Engineer: The target is a DinB family protein from Halobacillus: MKGQGFSKKQQVIRHLKDSIDWVQSLNQLPEESWRLPIEEGKWSVAEVIRHLVLWDDFIIHKRLPYLFTSQDFPGTPDVEVMNSKAAIQARDDSKEETVELFKQTRSKLLEQLADIEDIRYEESLSLKSRKESLYDYLKGIMEHDEHHFKQIKQVINEKDA

The starting minibinder is: MEEFFEEVENILKKIKREEGITEEDYERYKKELFEDLEAMFSADDYNNKEDVLNFLRNKYPYLMDHKELREFLKRNADEAIREAR

Here is the predicted structure of the unmutated complex.
């Protein structure tokens, strides 16, 4: 049973470490598999990974510094602008550069989250009338990762068959 | 208001089909999202679409990746808030 016996902090840290290793393994993908849309009208693997890099950077700079304050989190940037930026950056960078940037950025996120005491993962964030804990917030991020990773894994497996 | 939630449900069904989300995950997302939307529309501190979108981008980043859902919320959340007041 996944996560049984693990604290909420340990579950987050394990996810982040596993994601770094798994994304590193994507260096082995052929360039075509990295660059072509996963399906017609969908992102490529390159665009998905770069999208995750941008959101990790957002968390580091616009969420973590505001934890446990009485202020609401800063607003998110326009998603269409973020997606356009990710697509340009994915096109401009090599596979190896993008994978390395993911590792560097997510490693920074991992370090900062590891510095937060276990008990604080249960604390409610400073939000409007809708309360959520730090863990609840990070669970949404882990689920976001998992959906993207599942999508990529399905395409890789289908092409290898 | 019934029309608002019917259309959100229609969009979530499209996402489920397109992304291959399990029935279990779909029902969980639908229940949680509807509860949060209802609570925000009733609350004093969610006064415009930006308040709603900021919360949803924070809690439901995967769902907010989907353009049809984002655009529907951008177009309709202000009126939904007004209708709940």
């Amino acid at each position: 049973m996944k996560g049984q016996g693990f604290s909420k902090k340990q579950q987050v840290i394990r996810h982040l470490k596993d994601s770094i290793d798994w994304v590193q393994s994507l260096n082995q993908l052929p360039e075509e598999s990295w660059r072509l849309p996963i399906e017609e009208g969908k992102w490529s693997v390159a665009e998905v990974i770069r999208h995750l890099v941008l959101w990790d950077d957002f968390i580091i700079h616009k969420r973590l510094p505001y934890l446990f304050t009485s202020q609401d989190f800063p607003g998110t940037p326009d998603v269409e602008v973020m997606n356009s930026k990710a697509a340009i950056q994915a096109r401009d960078d090599s596979k190896e550069e993008t994978v390395e940037l993911f590792k560097q950025t997510r490693s920074k996120l991992l370090e900062q989250l590891a510095d937060i005491e276990d008990i604080r993962y249960e604390e409610s964030l400073s939000l409007k009338s809708r309360k959520e804990s730090l863990y609840d917030y990070l669970k949404g991020i882990m689920e976001h990762d998992e959906h993207h990773f599942k999508q990529i894994k399905q395409v890789i497996n289908e092409k290898d068959a | 208001m019934e029309e608002f939630f019917e259309e959100v449900e229609n969009i979530l069904k499209k996402i489920k089909r397109e992304e291959g989300i399990t029935e279990e995950d779909y029902e969980r997302y639908k229940k949680e999202l509807f509860e949060d939307l209802e609570a925000m529309f009733s609350a004093d501190d969610y006064n415009n679409k930006e308040d709603v979108l900021n919360f949803l981008r924070n809690k439901y980043p995967y769902l907010m990746d989907h353009k049809e859902l984002r655009e529907f919320l951008k177009r309709n959340a202000d009126e939904a808030i007004r209708e709940a007041r």

Analyst: Every structure and every verdict on binding here comes from prediction, not measurement.

Engineer: The first mutant combines D45→L, N58→V and Y62→N. Binder D45 hydrogen-bonds to target K128 and S129, N58 touches target R63 and Y137, and Y62 rests against target H144 and H147. What happens?

Analyst: The set is predicted to be deleterious, so the starting design remains the parent. The mutant has no reliably modelled placement, which leaves its contacts, and each mutation's share of the damage, unknown.

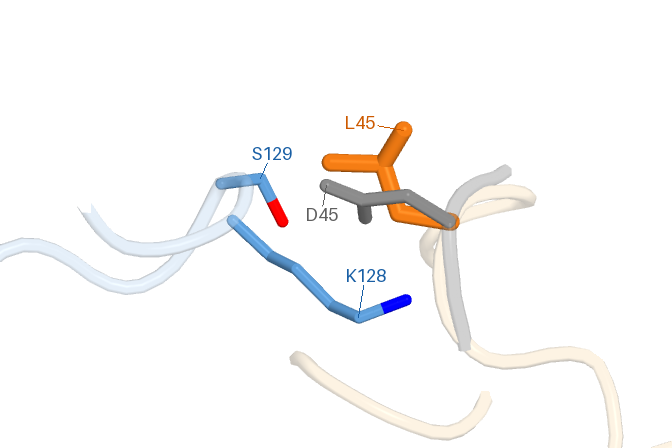
D45→L, overlaid on the parent's pose near target K128 and S129, with the old side chain gray, the new one orange and target residues blue. The close-ups each come from a single predicted structure, whose polar contacts are dashed; the text counts only contacts that most of the models share.

Engineer: What about R28→H, P61→Q and D65→Y? Binder R28 forms a salt bridge with target E143, P61 lies against target G140 and H144, and D65 hydrogen-bonds to target H51, H144 and H148.

Analyst: Together they are predicted to be strongly deleterious. No dependable complex emerges. Larger side chains may crowd the target's histidines, but that is only a guess.

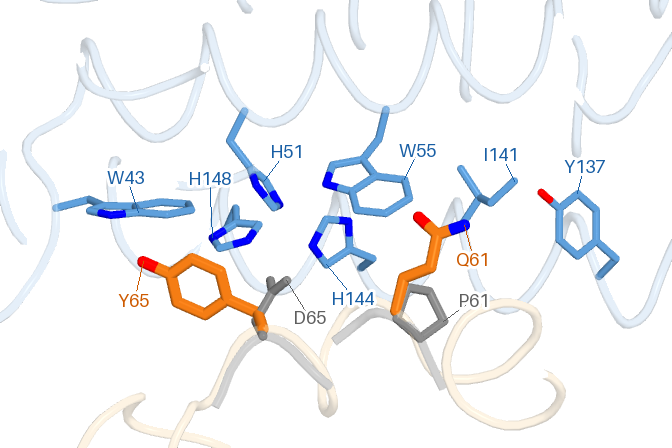
D65→Y and P61→Q, with target H51, W55, H144 and H148.

Engineer: In binder helix 3, R57 leans on target T76. How does R57→I fare?

Analyst: It is predicted to be strongly beneficial, and this mutant becomes the parent. Isoleucine keeps T76 and adds target W55, P77 and V79, while binder N54 also settles against T76. A branched hydrocarbon probably suits this largely nonpolar patch better than a long, charged side chain.

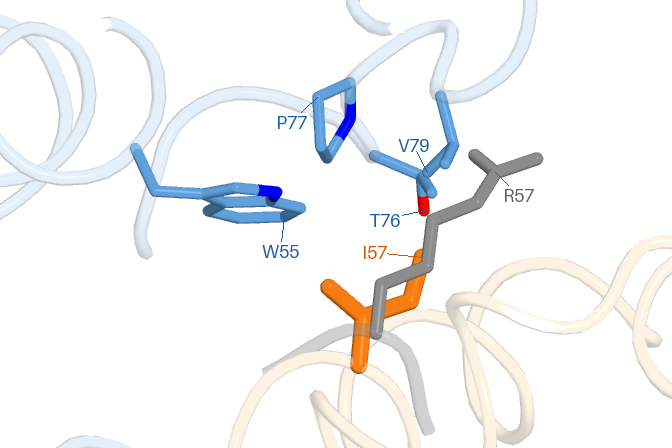
R57→I among target W55, T76, P77 and V79.

Engineer: Next come D36→Q, D51→W and F55→Q. Binder D36 and D51 form salt bridges with target R130 and K128 respectively, and F55 lies against that same arginine.

Analyst: The prediction is strongly deleterious, with no trustworthy pose. Removing acids and an aromatic ring beside a positively charged target loop plausibly costs a lot, though this mutant cannot separate the effects.

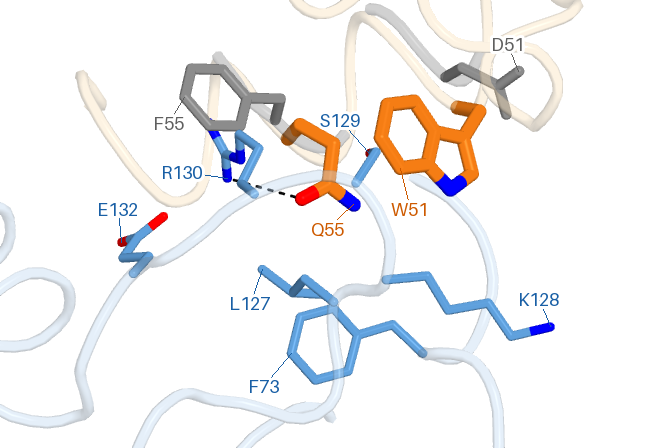
F55→Q and D51→W near target K128, S129 and R130.

Engineer: And D45→L with F55→A and K67→R? Binder D45 holds target K128 and S129, F55 meets target R130, and K67 pairs with target E80.

Analyst: That combination is predicted to be deleterious. Leucine still touches K128 and S129 but loses the hydrogen bonds, alanine makes no lasting contact, and binder A39 comes away from R130. The new arginine preserves the E80 salt bridge, so the losses along the target loop seem the likelier cause.

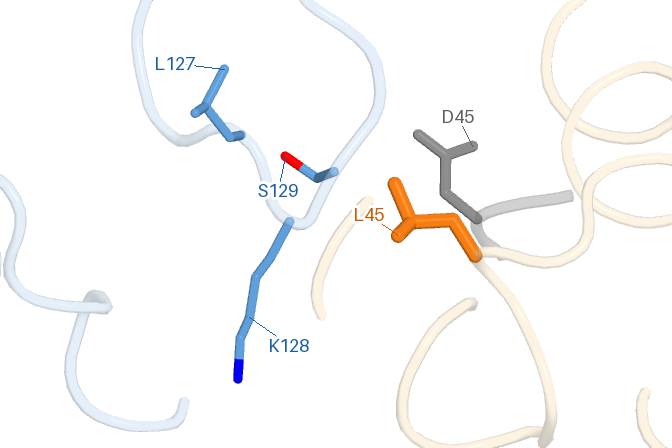
D45→L beside target L127, K128 and S129.

Engineer: Binder I21 sits in a loop without any persistent target contact. Does I21→L matter?

Analyst: It is predicted to be neutral and is not kept. Leucine only grazes target H147, and binder N54 loses its packing against target T76. The swap seems too peripheral to count for much.

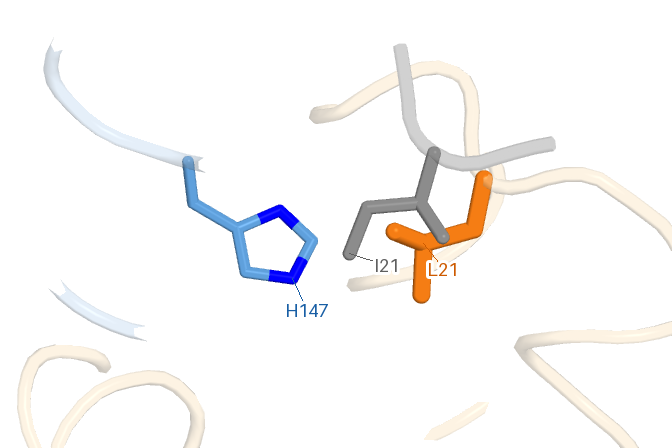
I21→L near target H147.

Engineer: Take R28→L, E50→L and R70→P. Binder R28 pairs with target E143, E50 brushes target T76, and R70, in helix 5, touches target V79 and pairs with target E80.

Analyst: This mutant is predicted to be deleterious. Binder positions 28 and 70 lose their contacts, and L50 remains marginal. Gains elsewhere, including a salt bridge from binder K74 to target D78, do not compensate. The lost charge pairs may be responsible, and proline could also strain its helix.

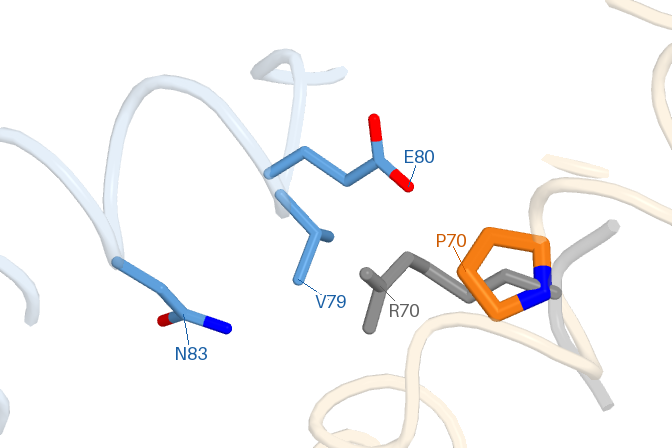
R70→P with target V79, E80 and N83.

Engineer: Suppose D45→L comes with F55→L and P61→E. In the parent, these positions meet target K128 and S129, target R130, and target G140 and H144, respectively.

Analyst: A strongly deleterious result is predicted. The binder cannot be placed with confidence, so contacts offer no explanation. Every mutant so far carrying D45→L falls behind, but none tests it alone.

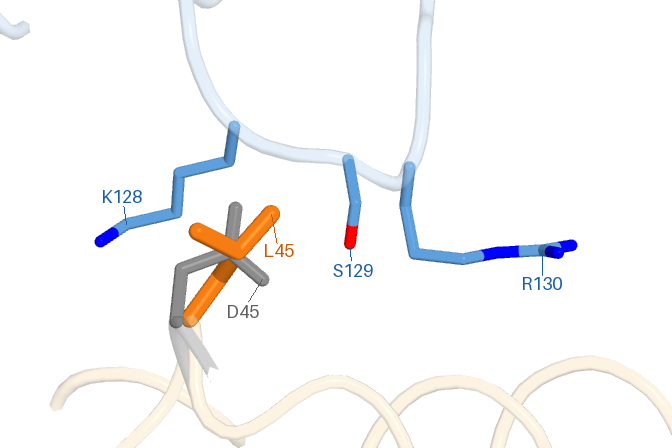
D45→L, overlaid on the parent's pose, with target K128, S129 and R130.

Engineer: What does D25→S do? Binder D25, in helix 2, has no stable contact with the target.

Analyst: The prediction is neutral, and the parent stands. Serine does not engage the target either, so there is apparently little to gain or lose.

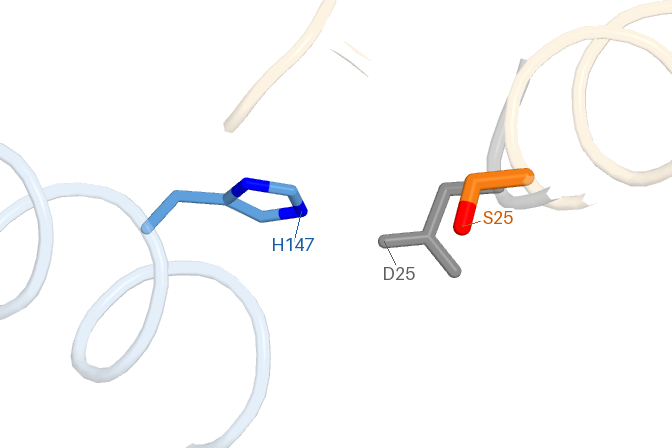
D25→S, shown with target H147.

Engineer: Now combine I21→L, D25→E and K67→R. Of the old binder residues, only K67 has a steady partner, target E80.

Analyst: The trio is predicted to be beneficial, and all of it joins I57 in the new parent. Binder L21 and E25 each skim target H147, while R67 keeps the packing and salt bridge with E80. Small effects may add up, but these contacts don't clearly explain the gain, and no single mutation can take credit.

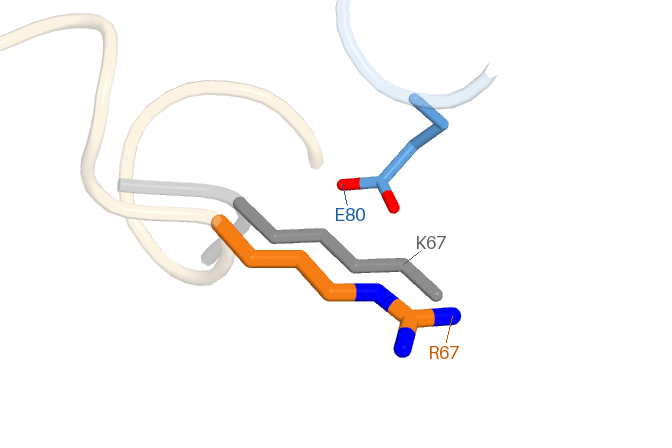
K67→R beside target E80.

Engineer: Binder P61, in helix 4, sits against target G140 and H144. What about P61→T alone?

Analyst: It is predicted to be deleterious. Threonine keeps H144 and reaches target W55 but leaves G140, and the backbone hydrogen bond from binder G20 to target K150 disappears. Proline's compact, rigid ring probably fits the space over the glycine. That agrees with the poor showing of mutants containing glutamine or glutamate here.

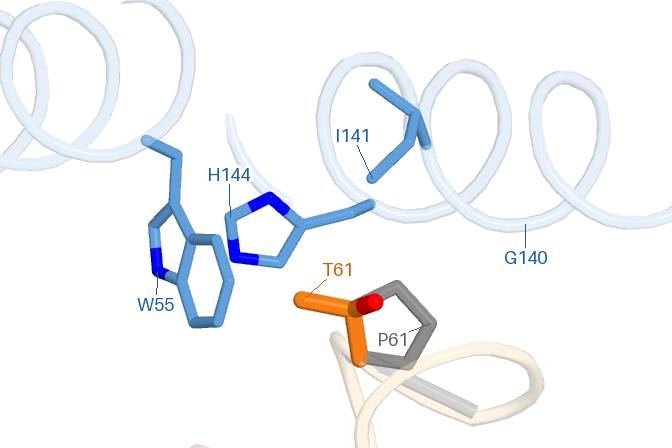
P61→T among target W55, G140, I141 and H144.

Engineer: In helix 3, binder N54 touches and hydrogen-bonds to target T76. How does N54→E compare?

Analyst: It comes out neutral in the prediction, so asparagine stays. Glutamate retains the T76 contacts and adds a salt bridge to target R63, but binder I57 loses touch with target W55. The gain and loss may cancel.

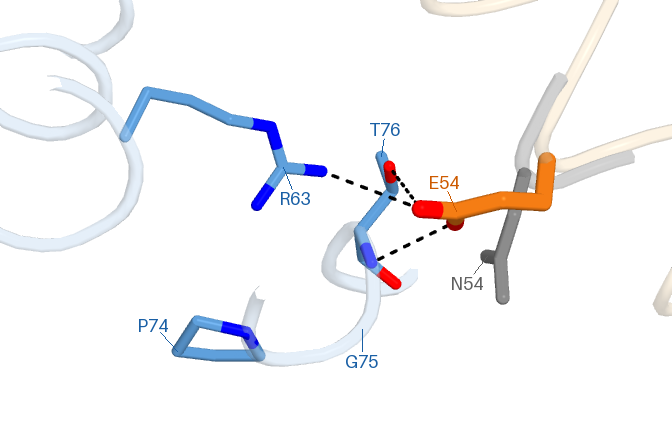
N54→E with target R63, G75 and T76.

Engineer: Binder D65, in helix 4, hydrogen-bonds to target H51, H144 and H148. What follows from D65→T?

Analyst: That mutation is predicted to be strongly deleterious. Threonine makes only glancing contact with target H144, H147 and H148, and the hydrogen bonds vanish. Binder I57 also loses target W55, and binder R67 its salt bridge. The histidine cluster appears to need a carboxylate, which neither threonine nor the earlier tyrosine supplies.

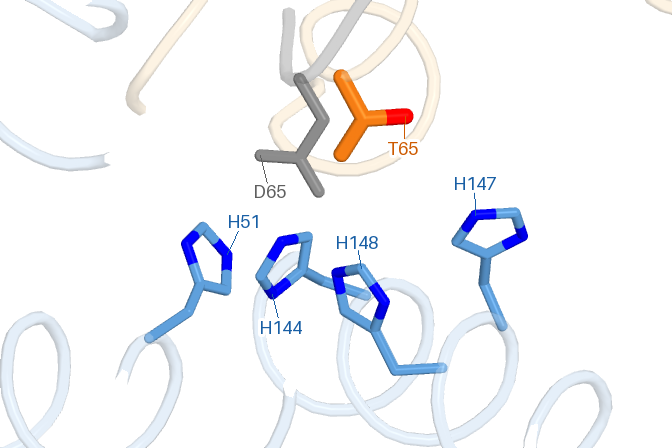
D65→T facing target H51, H144, H147 and H148.

Engineer: Consider R70→W, replacing the binder arginine that rests on target V79 and pairs with target E80.

Analyst: The predicted effect is neutral, and the parent is unchanged. Tryptophan spreads over target T76, D78 and V79 and hydrogen-bonds to D78, which also gains a salt bridge from binder K74. These contacts plausibly make up for the lost E80 pairing, whereas the earlier proline offers no contact of its own.

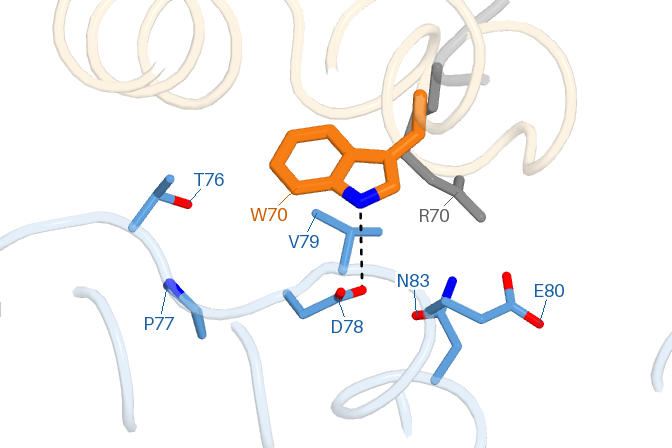
R70→W near target T76, D78, V79 and E80.

Engineer: What about F55→Q by itself? That binder ring, in helix 3, lies against target R130.

Analyst: Even alone, it is predicted to be strongly deleterious. Glutamine scarcely reaches target L127, K128 and E132, and both it and binder A39 are out of contact with R130. A flat aromatic face probably supports the arginine in a way a flexible amide cannot. This may contribute to the earlier losses with glutamine, alanine and leucine here.

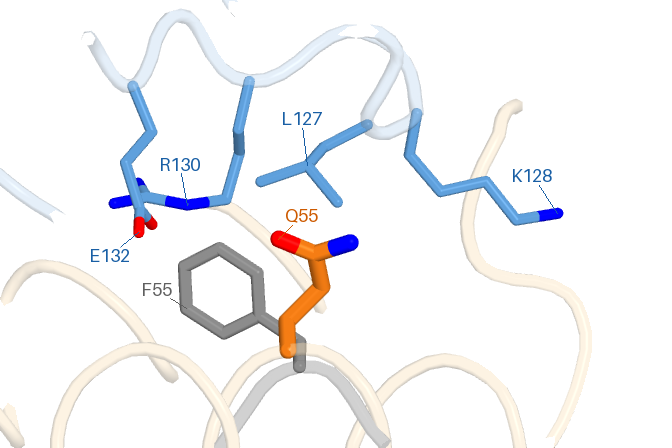
F55→Q with target L127, K128, R130 and E132.

Engineer: Another mutant carries D51→S, I57→L and Y62→L. Binder D51 pairs with target K128, I57 covers target W55, T76 and V79, and Y62 meets target H144 and H147.

Analyst: These are predicted to be deleterious as a group. Both leucines keep their predecessors' partners, but serine lets go of K128. Binder E19 also loses its salt bridge to target K42, and binder Y29 its hydrogen bond to H147. Lost polar contacts are a likely cause, although a poorer leucine fit remains possible.

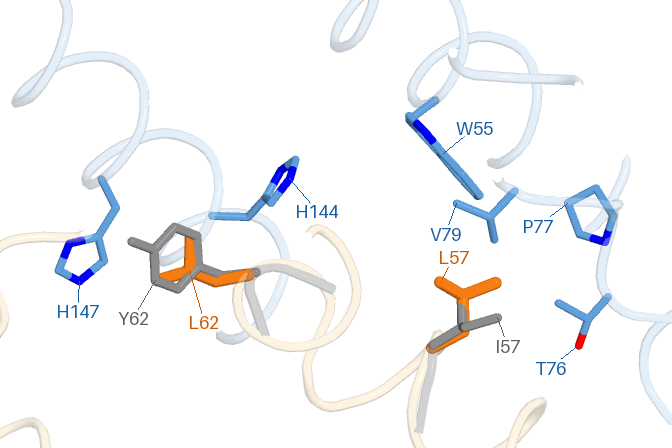
I57→L and Y62→L with target W55, T76, V79, H144 and H147.

Engineer: Binder N58, in helix 3, hydrogen-bonds to target R63 and touches target Y137. How does N58→D do?

Analyst: It is predicted to be beneficial and enters the parent. Aspartate keeps Y137 and turns the R63 contact into a salt bridge. Nearby, binder Y46 gains a hydrogen bond to the target L127 backbone, and binder K59 pairs with target E132, though binder D36 now sits near that like charge. Adding a complementary charge with almost no change in shape probably explains the gain.

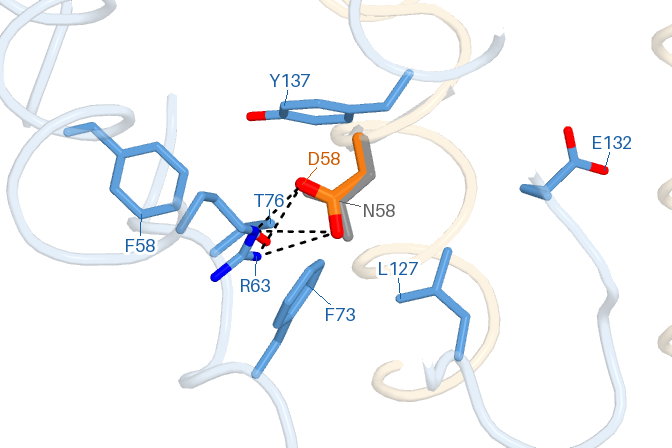
N58→D near target R63, L127, E132 and Y137.

Engineer: And D65→E, at the binder aspartate that bonds with target H51, H144 and H148?

Analyst: Neutral is the prediction, so aspartate is retained. Glutamate preserves those hydrogen bonds and nestles against the same histidines. Set beside threonine, this suggests that the carboxylate matters more than its exact reach.

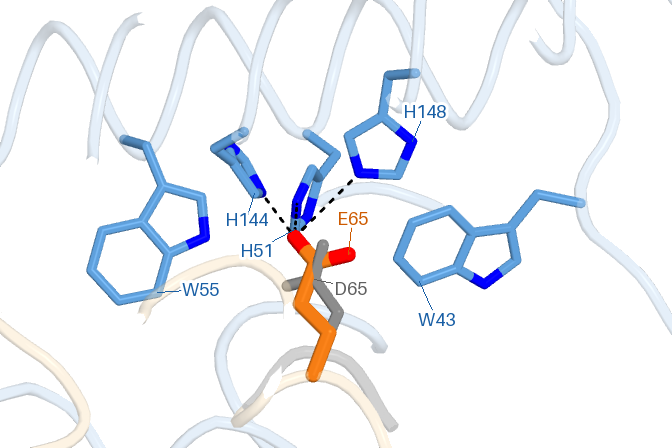
D65→E facing target H51, H144 and H148.

Engineer: Which design is best overall?

Analyst: The one carrying I21→L, D25→E, R57→I, N58→D and K67→R. It is predicted to be far better than the start, with a confidently modelled interface. Its sequence is: MEEFFEEVENILKKIKREEGLTEEEYERYKKELFEDLEAMFSADDYNNKEDVLNFLIDKYPYLMDHRELREFLKRNADEAIREAR

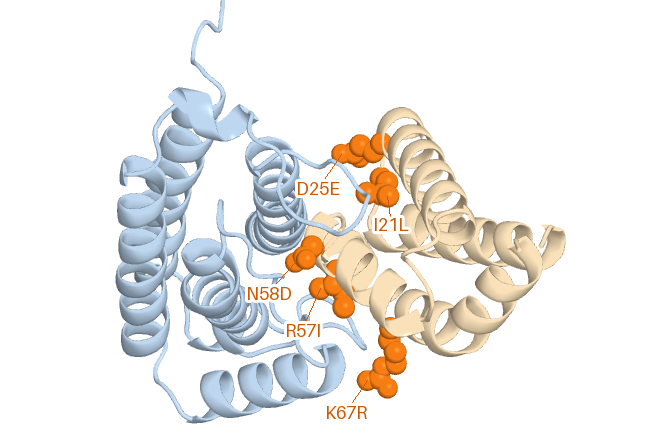
The final complex, with the target pale blue, the binder pale orange and side chains that differ from the start as orange spheres.

Engineer: So what does this target want from a binder?

Analyst: The predictions favor a carboxylate at binder position 65 for target H51, H144 and H148, and phenylalanine at 55 against target R130. They favor isoleucine at 57 on the patch around target W55 and V79, aspartate at 58 opposite target R63, and proline at 61 over target G140.

With less certainty, because the evidence comes from combined mutations, they support keeping binder D36, D45 and D51 along the target's basic loop, binder R28 and Y62, and binder L21, E25 and R67 as a set. Binder position 54 tolerates glutamate, and 70 tolerates tryptophan. They argue against removing the acid at 65, the ring at 55 or the proline at 61, and against giving up salt bridges or hydrogen bonds without contacts to replace them.